# Side-chain changes in a minibinder designed against a MerR family regulator

Target, a MerR family transcriptional regulator from Bacilli (possibly a single domain of it): MYSIAEVAEKFDISKNTLRYYERIGLLDLIGRDSKGIRFYTDDNLDEINKIVHLRKVGASISEIRIFLSDEKKPTIETLQNRIQFLKHLNQKLAKEMIEINEQKDYIDKKLNQLVKTMDSPES

Starting binder, 66 residues: PTEPERKLEKLKVKAREFKVLLDEVDDQVDDVMKEEGHTKSENKQLRNFKKDLDSFEKFAEDILAQ

The predicted pose of the binder on its target:
């Protein structure tokens, strides 16, 4: 059994983030002791680990909710849903890479302009 | 570091986490592929899932190689 402080430290997230995930229904089955203090089980930690991984990839809360709802034994239909989810994540990563490359190109163009100005002072 | 360099390092972290998800789904596809009784169309769909996962993995590796 784990306290909210132990879980927050383990996953490098805030206690408020854990409370938020419970409040919006992303985490359920969180226990309370006789004083009403939250405790977390190993099953809770497994679920939190999945959420943290998905957030690190850049998945939205709604995307995570869909992914976690398909925990049953995999079928071709649930795999199709998971592949579409991964395809959307791949597209998000590709868009970020394009944006990074555009920024690099802009900086390179500005540096080239500055070099030309330094080599050819205004007359 | 420059802003695009900082963004690239964050993107690499995302790519590593994406690879973890890809491996999990790849194992699930393998498990379903081992089942008997799939139609010809279903076997084709399962093979297409493997092709998609391979493509996503190669893309993640391209990010990490930057």
């Amino acid at each position: 059994m784990y306290s909210i402080a132990e879980v927050a430290e383990k996953f490098d997230i805030s206690k408020n983030t854990l409370r938020y995930y419970e409040r919006i229904g992303l985490l359920d089955l969180i226990g309370r002791d006789s004083k009403g203090i939250r405790f977390y089980t190993d099953d809770n930690l497994d679920e939190i680990n999945k959420i943290v991984h998905l957030r690190k990839v850049g998945a939205s809360i709604s995307e995570i909710r869909i992914f976690l709802s398909d925990e049953k034994k995999p079928t071709i239909e649930t795999l199709q849903n998971r592949i579409q989810f991964l395809k959307h994540l791949n597209q998000k990563l590709a868009k970020e890479m394009i944006e990074i490359n555009e920024q690099k190109d802009y900086i390179d163009k500005k540096l080239n302009q500055l070099v030309k100005t330094m080599d050819s002072p205004e007359s | 570091p420059t802003e695009p360099e900082r963004k690239l390092e964050k993107l690499k972290v995302k790519a590593r986490e994406f690879k973890v998800l890809l491996d999990e789904v790849d194992d699930q596809v393998d498990d379903v592929m081992k089942e008997e009784g799939h139609t010809k169309s279903e076997n084709k769909q399962l093979r297409n899932f493997k092709k998609d996962l391979d493509s996503f993995e190669k893309f993640a590796e391209d990010i990490l190689a930057q």

The site was largely helical. Binder helix 1 ran from target Ile107, past Met97, Leu93 and Leu86, to Pro74, and also met a patch around target His53. Binder helix 2 lay alongside it, following the target from Ile76 to Ala94.

All structures and outcomes described here were predicted by a structural model and, though plausible, have not been verified by experiment. Each candidate was compared with its parent, the best design up to that point, and every change was made in the binder.

## 1. Glu17Ser

Glu17, in helix 1, hydrogen-bonded to target His53 and lay against Lys56. The change was predicted to strengthen binding and was carried forward. Serine kept the hydrogen bond, and binder Val20 and Leu21 now also reached His53. The shorter side chain probably let the helix settle closer to the histidine ring.

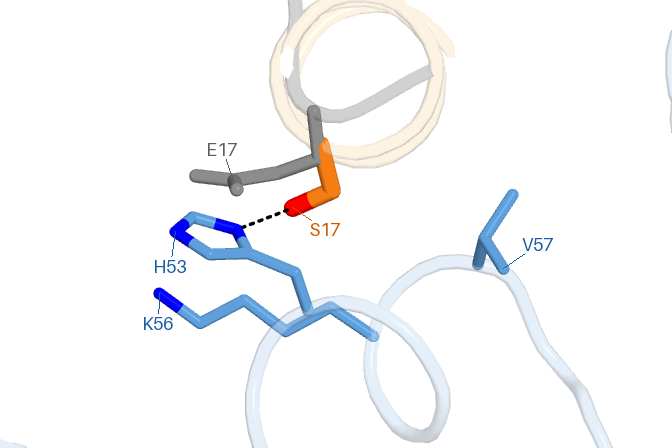
Glu17Ser beside target His53, Lys56 and Val57, with the old side chain in gray, the new one in orange and target residues in blue. Here and below, any dashes link polar atoms that lie close in one sampled model; a bond that most other predictions lack is treated as absent in the text.

## 2. Gln45Asn

In helix 2, Gln45 touched target Ile76 and hydrogen-bonded to Gln80. Predicted affinity was about the same, and the parent was retained. Asparagine, one methylene shorter, lost the bond and only grazed Ile76, which suggested that neither interaction contributed much.

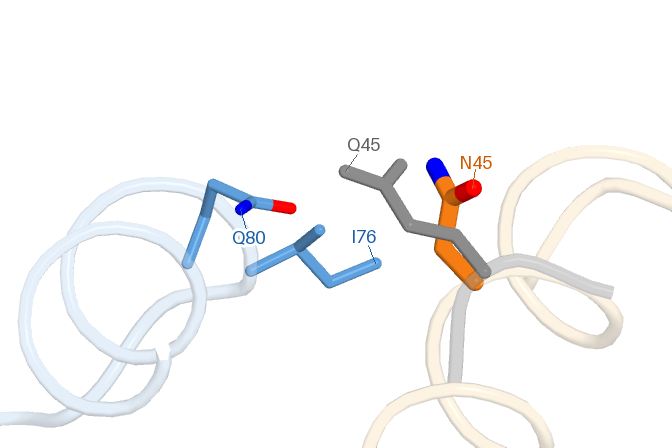
Gln45Asn with target Ile76 and Gln80.

## 3. Leu8Ile and Glu42Asp

Leu8 rested on target Met97 and Ile100, and Glu42 on target Ile76. The candidate was expected to bind about as well as the parent and was not adopted. Ile8 kept only Ile100, Asp42 still met Ile76, and binder Ile63 picked up Met97, perhaps offsetting the loss at position 8.

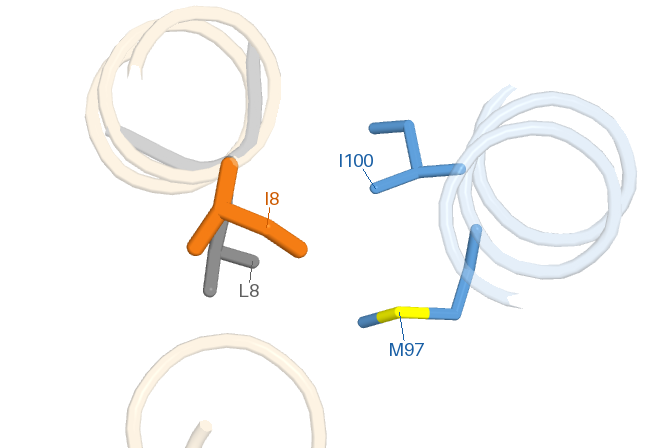
Leu8Ile with target Met97 and Ile100.

## 4. Leu22Ile

Leu22 sat against target Leu86. Its replacement left predicted binding essentially unchanged, so leucine stayed. Isoleucine, which branches nearer the backbone, scarcely reached Leu86. Other binder residues, including Phe18 and Phe56, also covered Leu86 and may have made this contact dispensable.

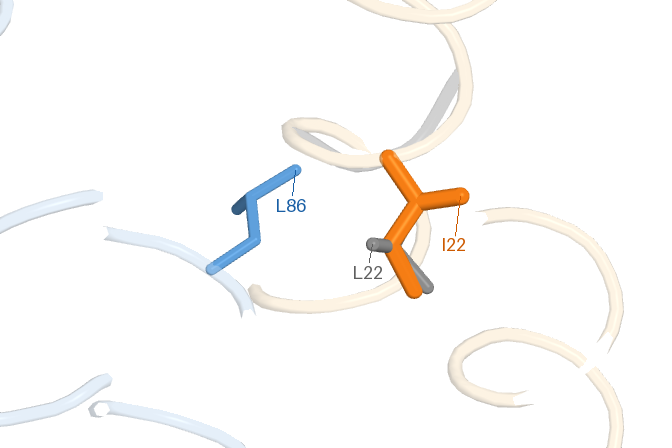
Leu22Ile with target Leu86.

## 5. Leu8Ala

The parent's Leu8 contacted target Met97 and Ile100. Shortening it had little effect on predicted affinity, and the parent stood. Alanine only brushed target Ile100 and Lys104, and binder Lys7 let go of target Gln103, while binder Phe59 gained Met97. A large side chain at position 8 appeared unnecessary.

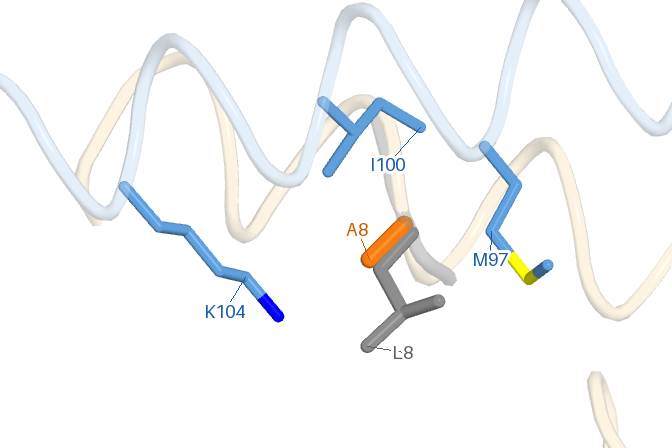
Leu8Ala with target Met97, Ile100 and Lys104.

## 6. Leu11Val and Leu21Gly

Leu11 lay among target Leu93, Glu96, Met97 and Ile100, while Leu21 met target His53, Leu54 and Val57. This candidate was a poorer predicted binder and was dropped. Val11 lost Leu93, and Gly21 gave up the whole patch that leucine had covered. Glycine removes nonpolar surface and tends to destabilize helices, making it a plausible cause, although the two changes were not separated.

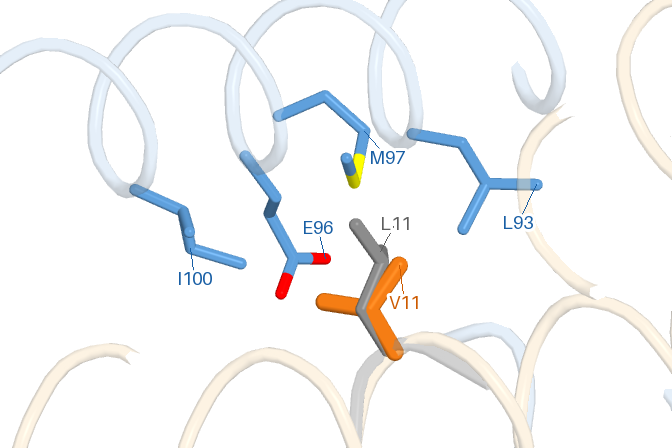
Leu11Val with target Leu93, Glu96, Met97 and Ile100.

## 7. Glu42Tyr

Glu42, early in helix 2, leaned on target Ile76. Predicted affinity decreased sharply, and the change was discarded. Tyrosine instead hydrogen-bonded to target Gln80 and touched Ile83. Contacts shifted as far away as binder Pro4, Leu8 and Leu11, suggesting that the bulky ring pushed the binder into a less favorable position.

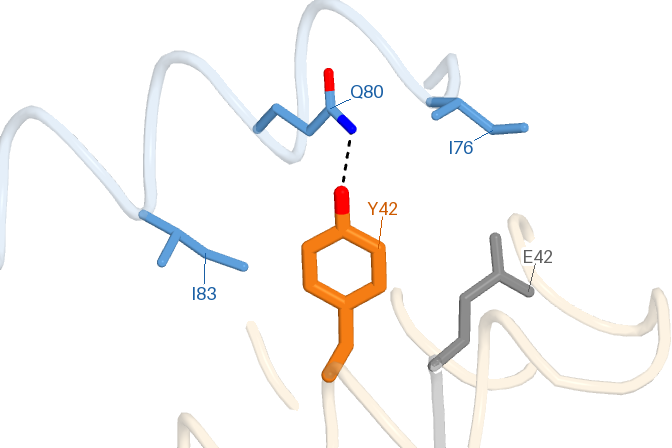
Glu42Tyr with target Ile76, Gln80 and Ile83, the old binder superimposed on the new pose.

## 8. Ser17Gln and Phe59Tyr

Ser17 hydrogen-bonded to target His53, and Phe59 covered target Asn90, Leu93 and Ala94. Together the changes were predicted to weaken binding, and neither was kept. Gln17 touched His53 and target Val57 without the hydrogen bond, while Tyr59 lost Asn90. Either loss could have been responsible.

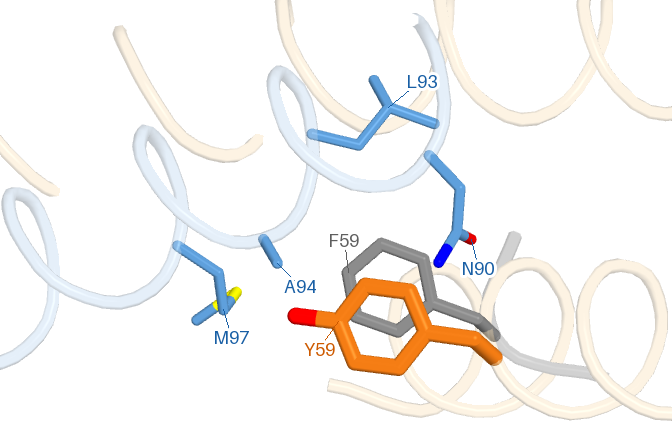
Phe59Tyr with target Asn90, Leu93, Ala94 and Met97.

## 9. Gln45Leu and Phe49Ile

Gln45 met target Ile76 and hydrogen-bonded to Gln80, while Phe49 spanned target Ile76, Leu79, Gln80 and Ile83. Predicted binding held roughly level, leaving the parent in place. Leu45 made only glancing contact, but Ile49 retained Leu79 and Ile83. Covering this nonpolar pair may have been sufficient.

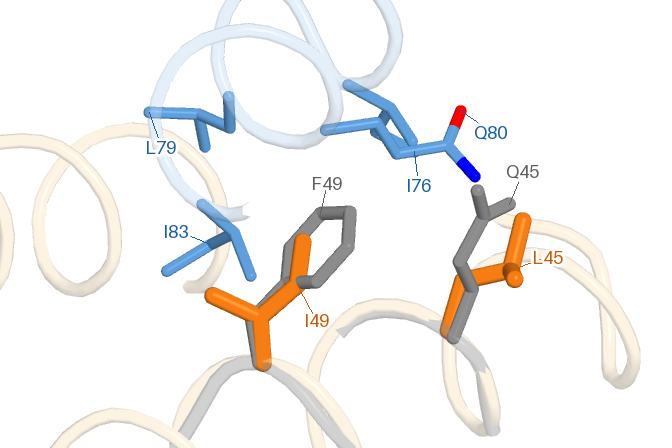
Phe49Ile and Gln45Leu with target Ile76, Leu79, Gln80 and Ile83.

## 10. Val20Arg

Val20 touched target His53. Arginine was predicted to diminish binding and was rejected. It still met His53 but gained no partner, and the distant hydrogen bond from binder Lys7 to target Gln103 disappeared. The contacts did not clearly explain the result, although a positive charge may be unwelcome near target Lys50 and Lys56.

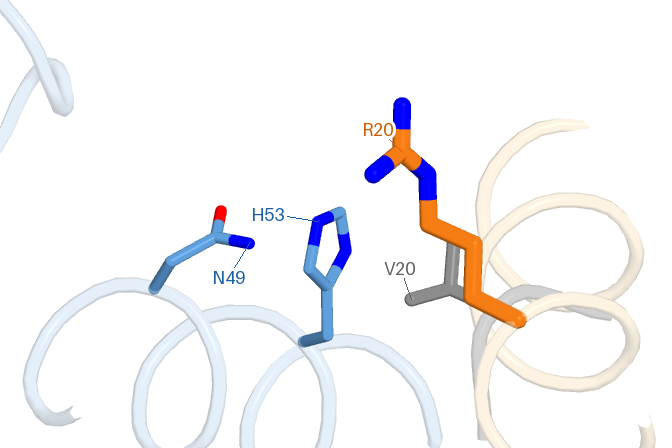
Val20Arg with target Asn49 and His53.

## 11. Gln45Thr and Phe59Asn

Gln45 engaged target Ile76 and Gln80, and Phe59 lay over target Asn90, Leu93 and Ala94. The candidate was a comparable predicted binder and did not replace the parent. Thr45 hardly reached the target, while Asn59 left Leu93 and Ala94 and hydrogen-bonded to Asn90. The new bond may have balanced the lost nonpolar contact.

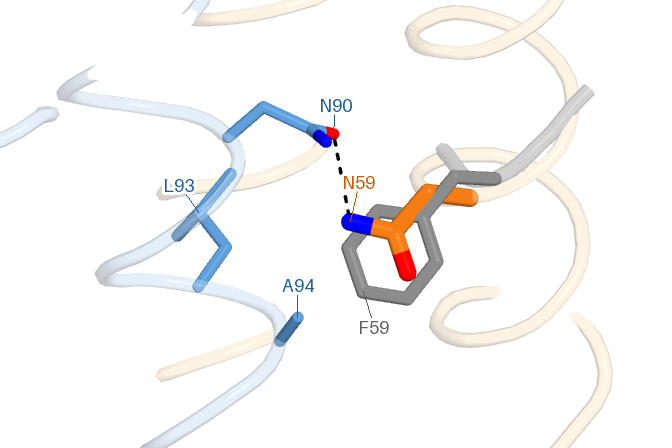
Phe59Asn with target Asn90, Leu93 and Ala94.

## 12. Phe59Asn

Here Phe59, the ring against target Asn90, Leu93 and Ala94, was replaced alone. Predicted affinity hardly moved, and phenylalanine remained. Asparagine again hydrogen-bonded to Asn90, indicating that a small polar residue could stand in for the ring without help from position 45.

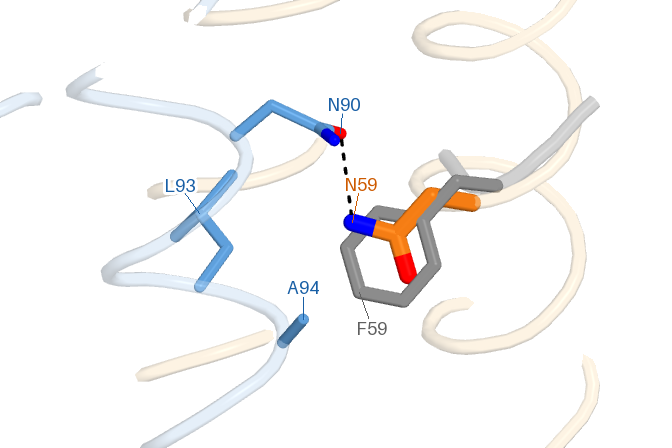
Phe59Asn beside target Asn90, Leu93 and Ala94.

## 13. Thr2Phe and Ser17Phe

Thr2, in the N-terminal loop, had no lasting contact with the target, whereas Ser17 hydrogen-bonded to target His53. The candidate was expected to be a weaker binder and was set aside. Phe2 found no steady partner either. Phe17 touched His53 without a hydrogen bond, and binder Val20 and Leu21 both lost that histidine. Crowding at position 17 seemed the likelier cause, though it was not tested alone.

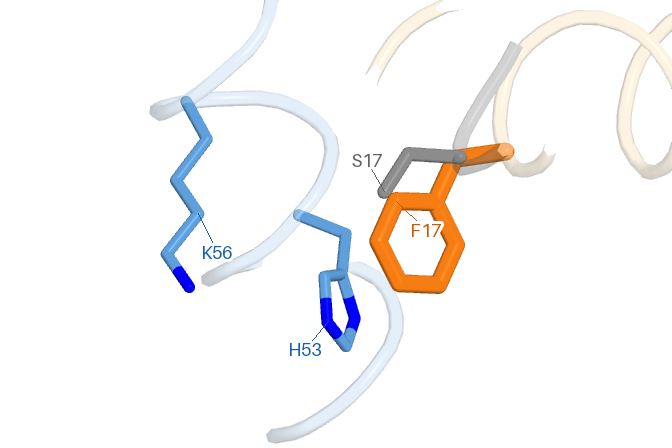
Ser17Phe with target His53 and Lys56.

## 14. Glu5Asp and Phe59Leu

Glu5 did not consistently reach the target, and Phe59 contacted target Asn90, Leu93 and Ala94. No appreciable difference in binding was predicted, so the parent was kept. Asp5 skimmed target Lys104, and Leu59 preserved the ring's partners. Aromaticity therefore seemed unnecessary at position 59.

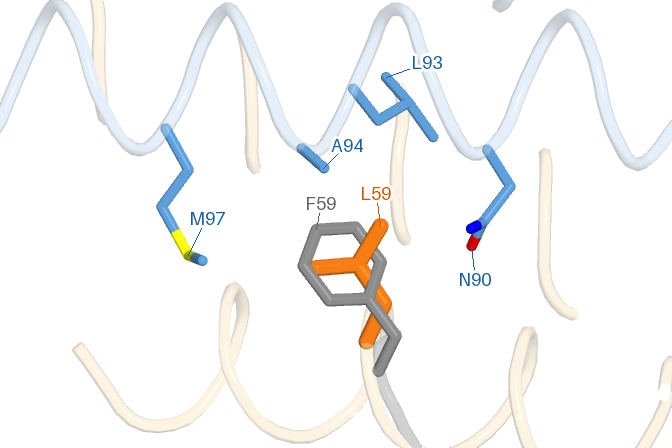
Phe59Leu with target Asn90, Leu93, Ala94 and Met97.

## 15. Val20Phe

Val20 reached only His53 on the target. The change was predicted to boost binding, and this candidate became the parent. Phenylalanine extended across target Asn49, Lys50 and His53, although binder Leu21 lost its His53 contact. A broad, uncharged ring probably buried surface that valine was too short to cover.

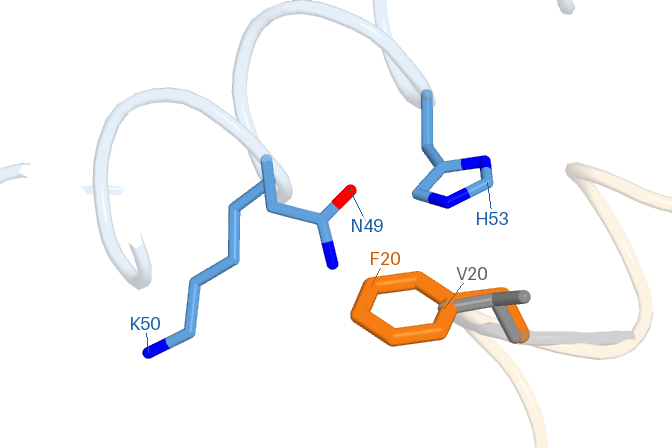
Val20Phe with target Asn49, Lys50 and His53.

## 16. Lys14Val and Glu24Val

Lys14 formed a salt bridge with target Glu96 and lay along Val57 and Leu93, while Glu24 only grazed target Lys50. Predicted affinity increased, and both changes were carried forward. Val14 kept Val57 and Leu93 without the salt bridge, Val24 settled against Lys50, and binder Leu21 regained target His53. Nonpolar contact, possibly including the hydrocarbon stem of Lys50, may have outweighed the lost charge pair, but neither valine could be credited alone.

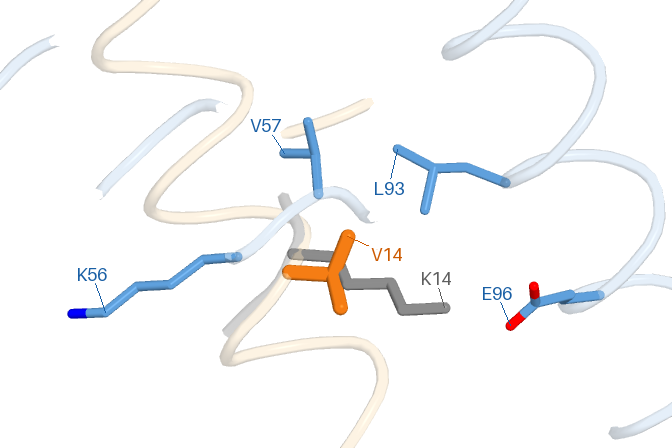
Lys14Val with target Lys56, Val57, Leu93 and Glu96.

## 17. Leu21Phe

In the new parent, Leu21 nestled among target His53, Leu54, Val57 and Phe67. Phenylalanine gave a poorer predicted binder and was not retained. The ring gained target Lys50 but lost Val57, suggesting that this hydrophobic pocket fitted a branched leucine better than a larger, flat side chain.

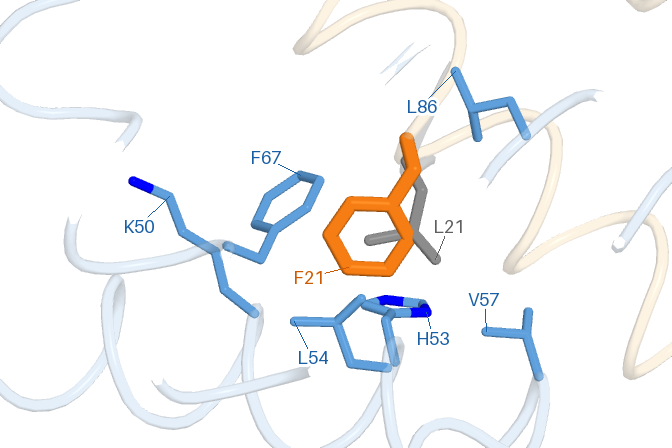
Leu21Phe with target Lys50, His53, Leu54, Val57, Phe67 and Leu86.

## 18. Leu11Phe and Leu21Asn

Leu11 touched target Leu93, Glu96 and Met97, and Leu21 occupied the pocket of target His53, Leu54, Val57 and Phe67. The pair of changes was predicted to weaken binding greatly and was discarded. Phe11 kept its partners and added target Ile100. Asn21 hydrogen-bonded to the His53 backbone but lost Val57 and Phe67. Placing a polar amide in the pocket was probably costly, though Phe11 may also have contributed.

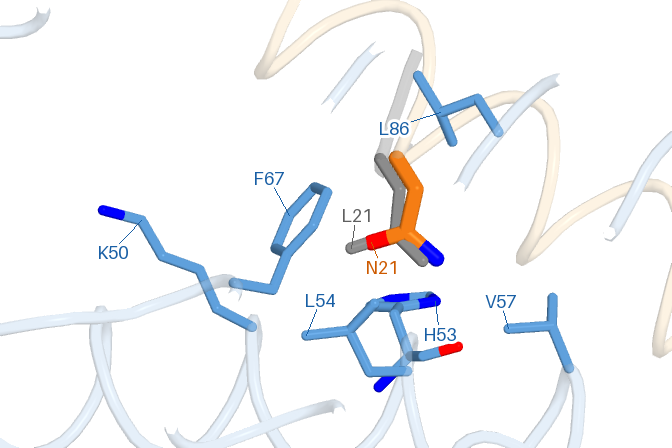
Leu21Asn with target Lys50, His53, Leu54, Val57, Phe67 and Leu86.

## 19. Phe20Ser and Ile63Ala

Phe20 covered target Asn49, Lys50 and His53, and Ile63, late in helix 2, met target Leu93 and Met97. Predicted affinity decreased, so the parent stood. Ser20 retained only His53, and Ala63 scarcely reached Met97. Both changes removed nonpolar surface, and either could have accounted for the decline.

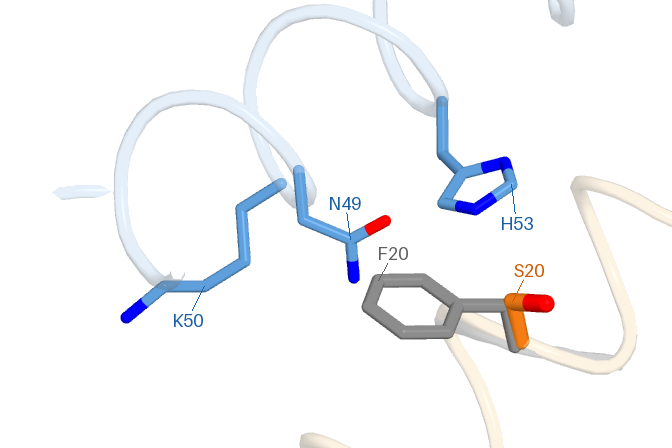
Phe20Ser with target Asn49, Lys50 and His53.

## Final design

The best design was candidate 16, which differed from the start by Lys14Val, Glu17Ser, Val20Phe and Glu24Val. It was expected to be a much stronger binder than the starting design, and its interface was modelled with confidence.

Final sequence: PTEPERKLEKLKVVARSFKFLLDVVDDQVDDVMKEEGHTKSENKQLRNFKKDLDSFEKFAEDILAQ

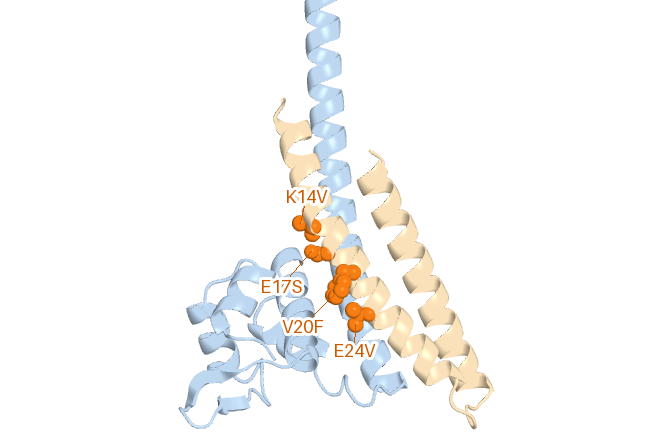
The final complex, with the target in pale blue, the binder in pale orange and the side chains that differ from the start as orange spheres.

## What the predictions favored

The predicted gains all came from the stretch of binder helix 1 near target Asn49 to Val57. There the predictions favored a small hydrogen-bonding serine at binder position 17, an aromatic ring at 20 and leucine in the pocket at 21. Valines at 14 and 24 were favored as a pair.

Binder Leu11, Phe18, Val25, Phe49 and Phe56 covered the largely hydrophobic target surface from Ile76 to Met97, although positions 18, 25 and 56 were never varied. Binder positions 8, 22, 45, 49 and 59 accepted similar or smaller side chains with little predicted effect, and position 42 accepted either acidic residue.

The predictions argued against arginine at 20, phenylalanine at 21 and especially tyrosine at 42. With less certainty, because each came with a second change, they also disfavored glutamine or phenylalanine at 17, serine at 20, and glycine or asparagine at 21.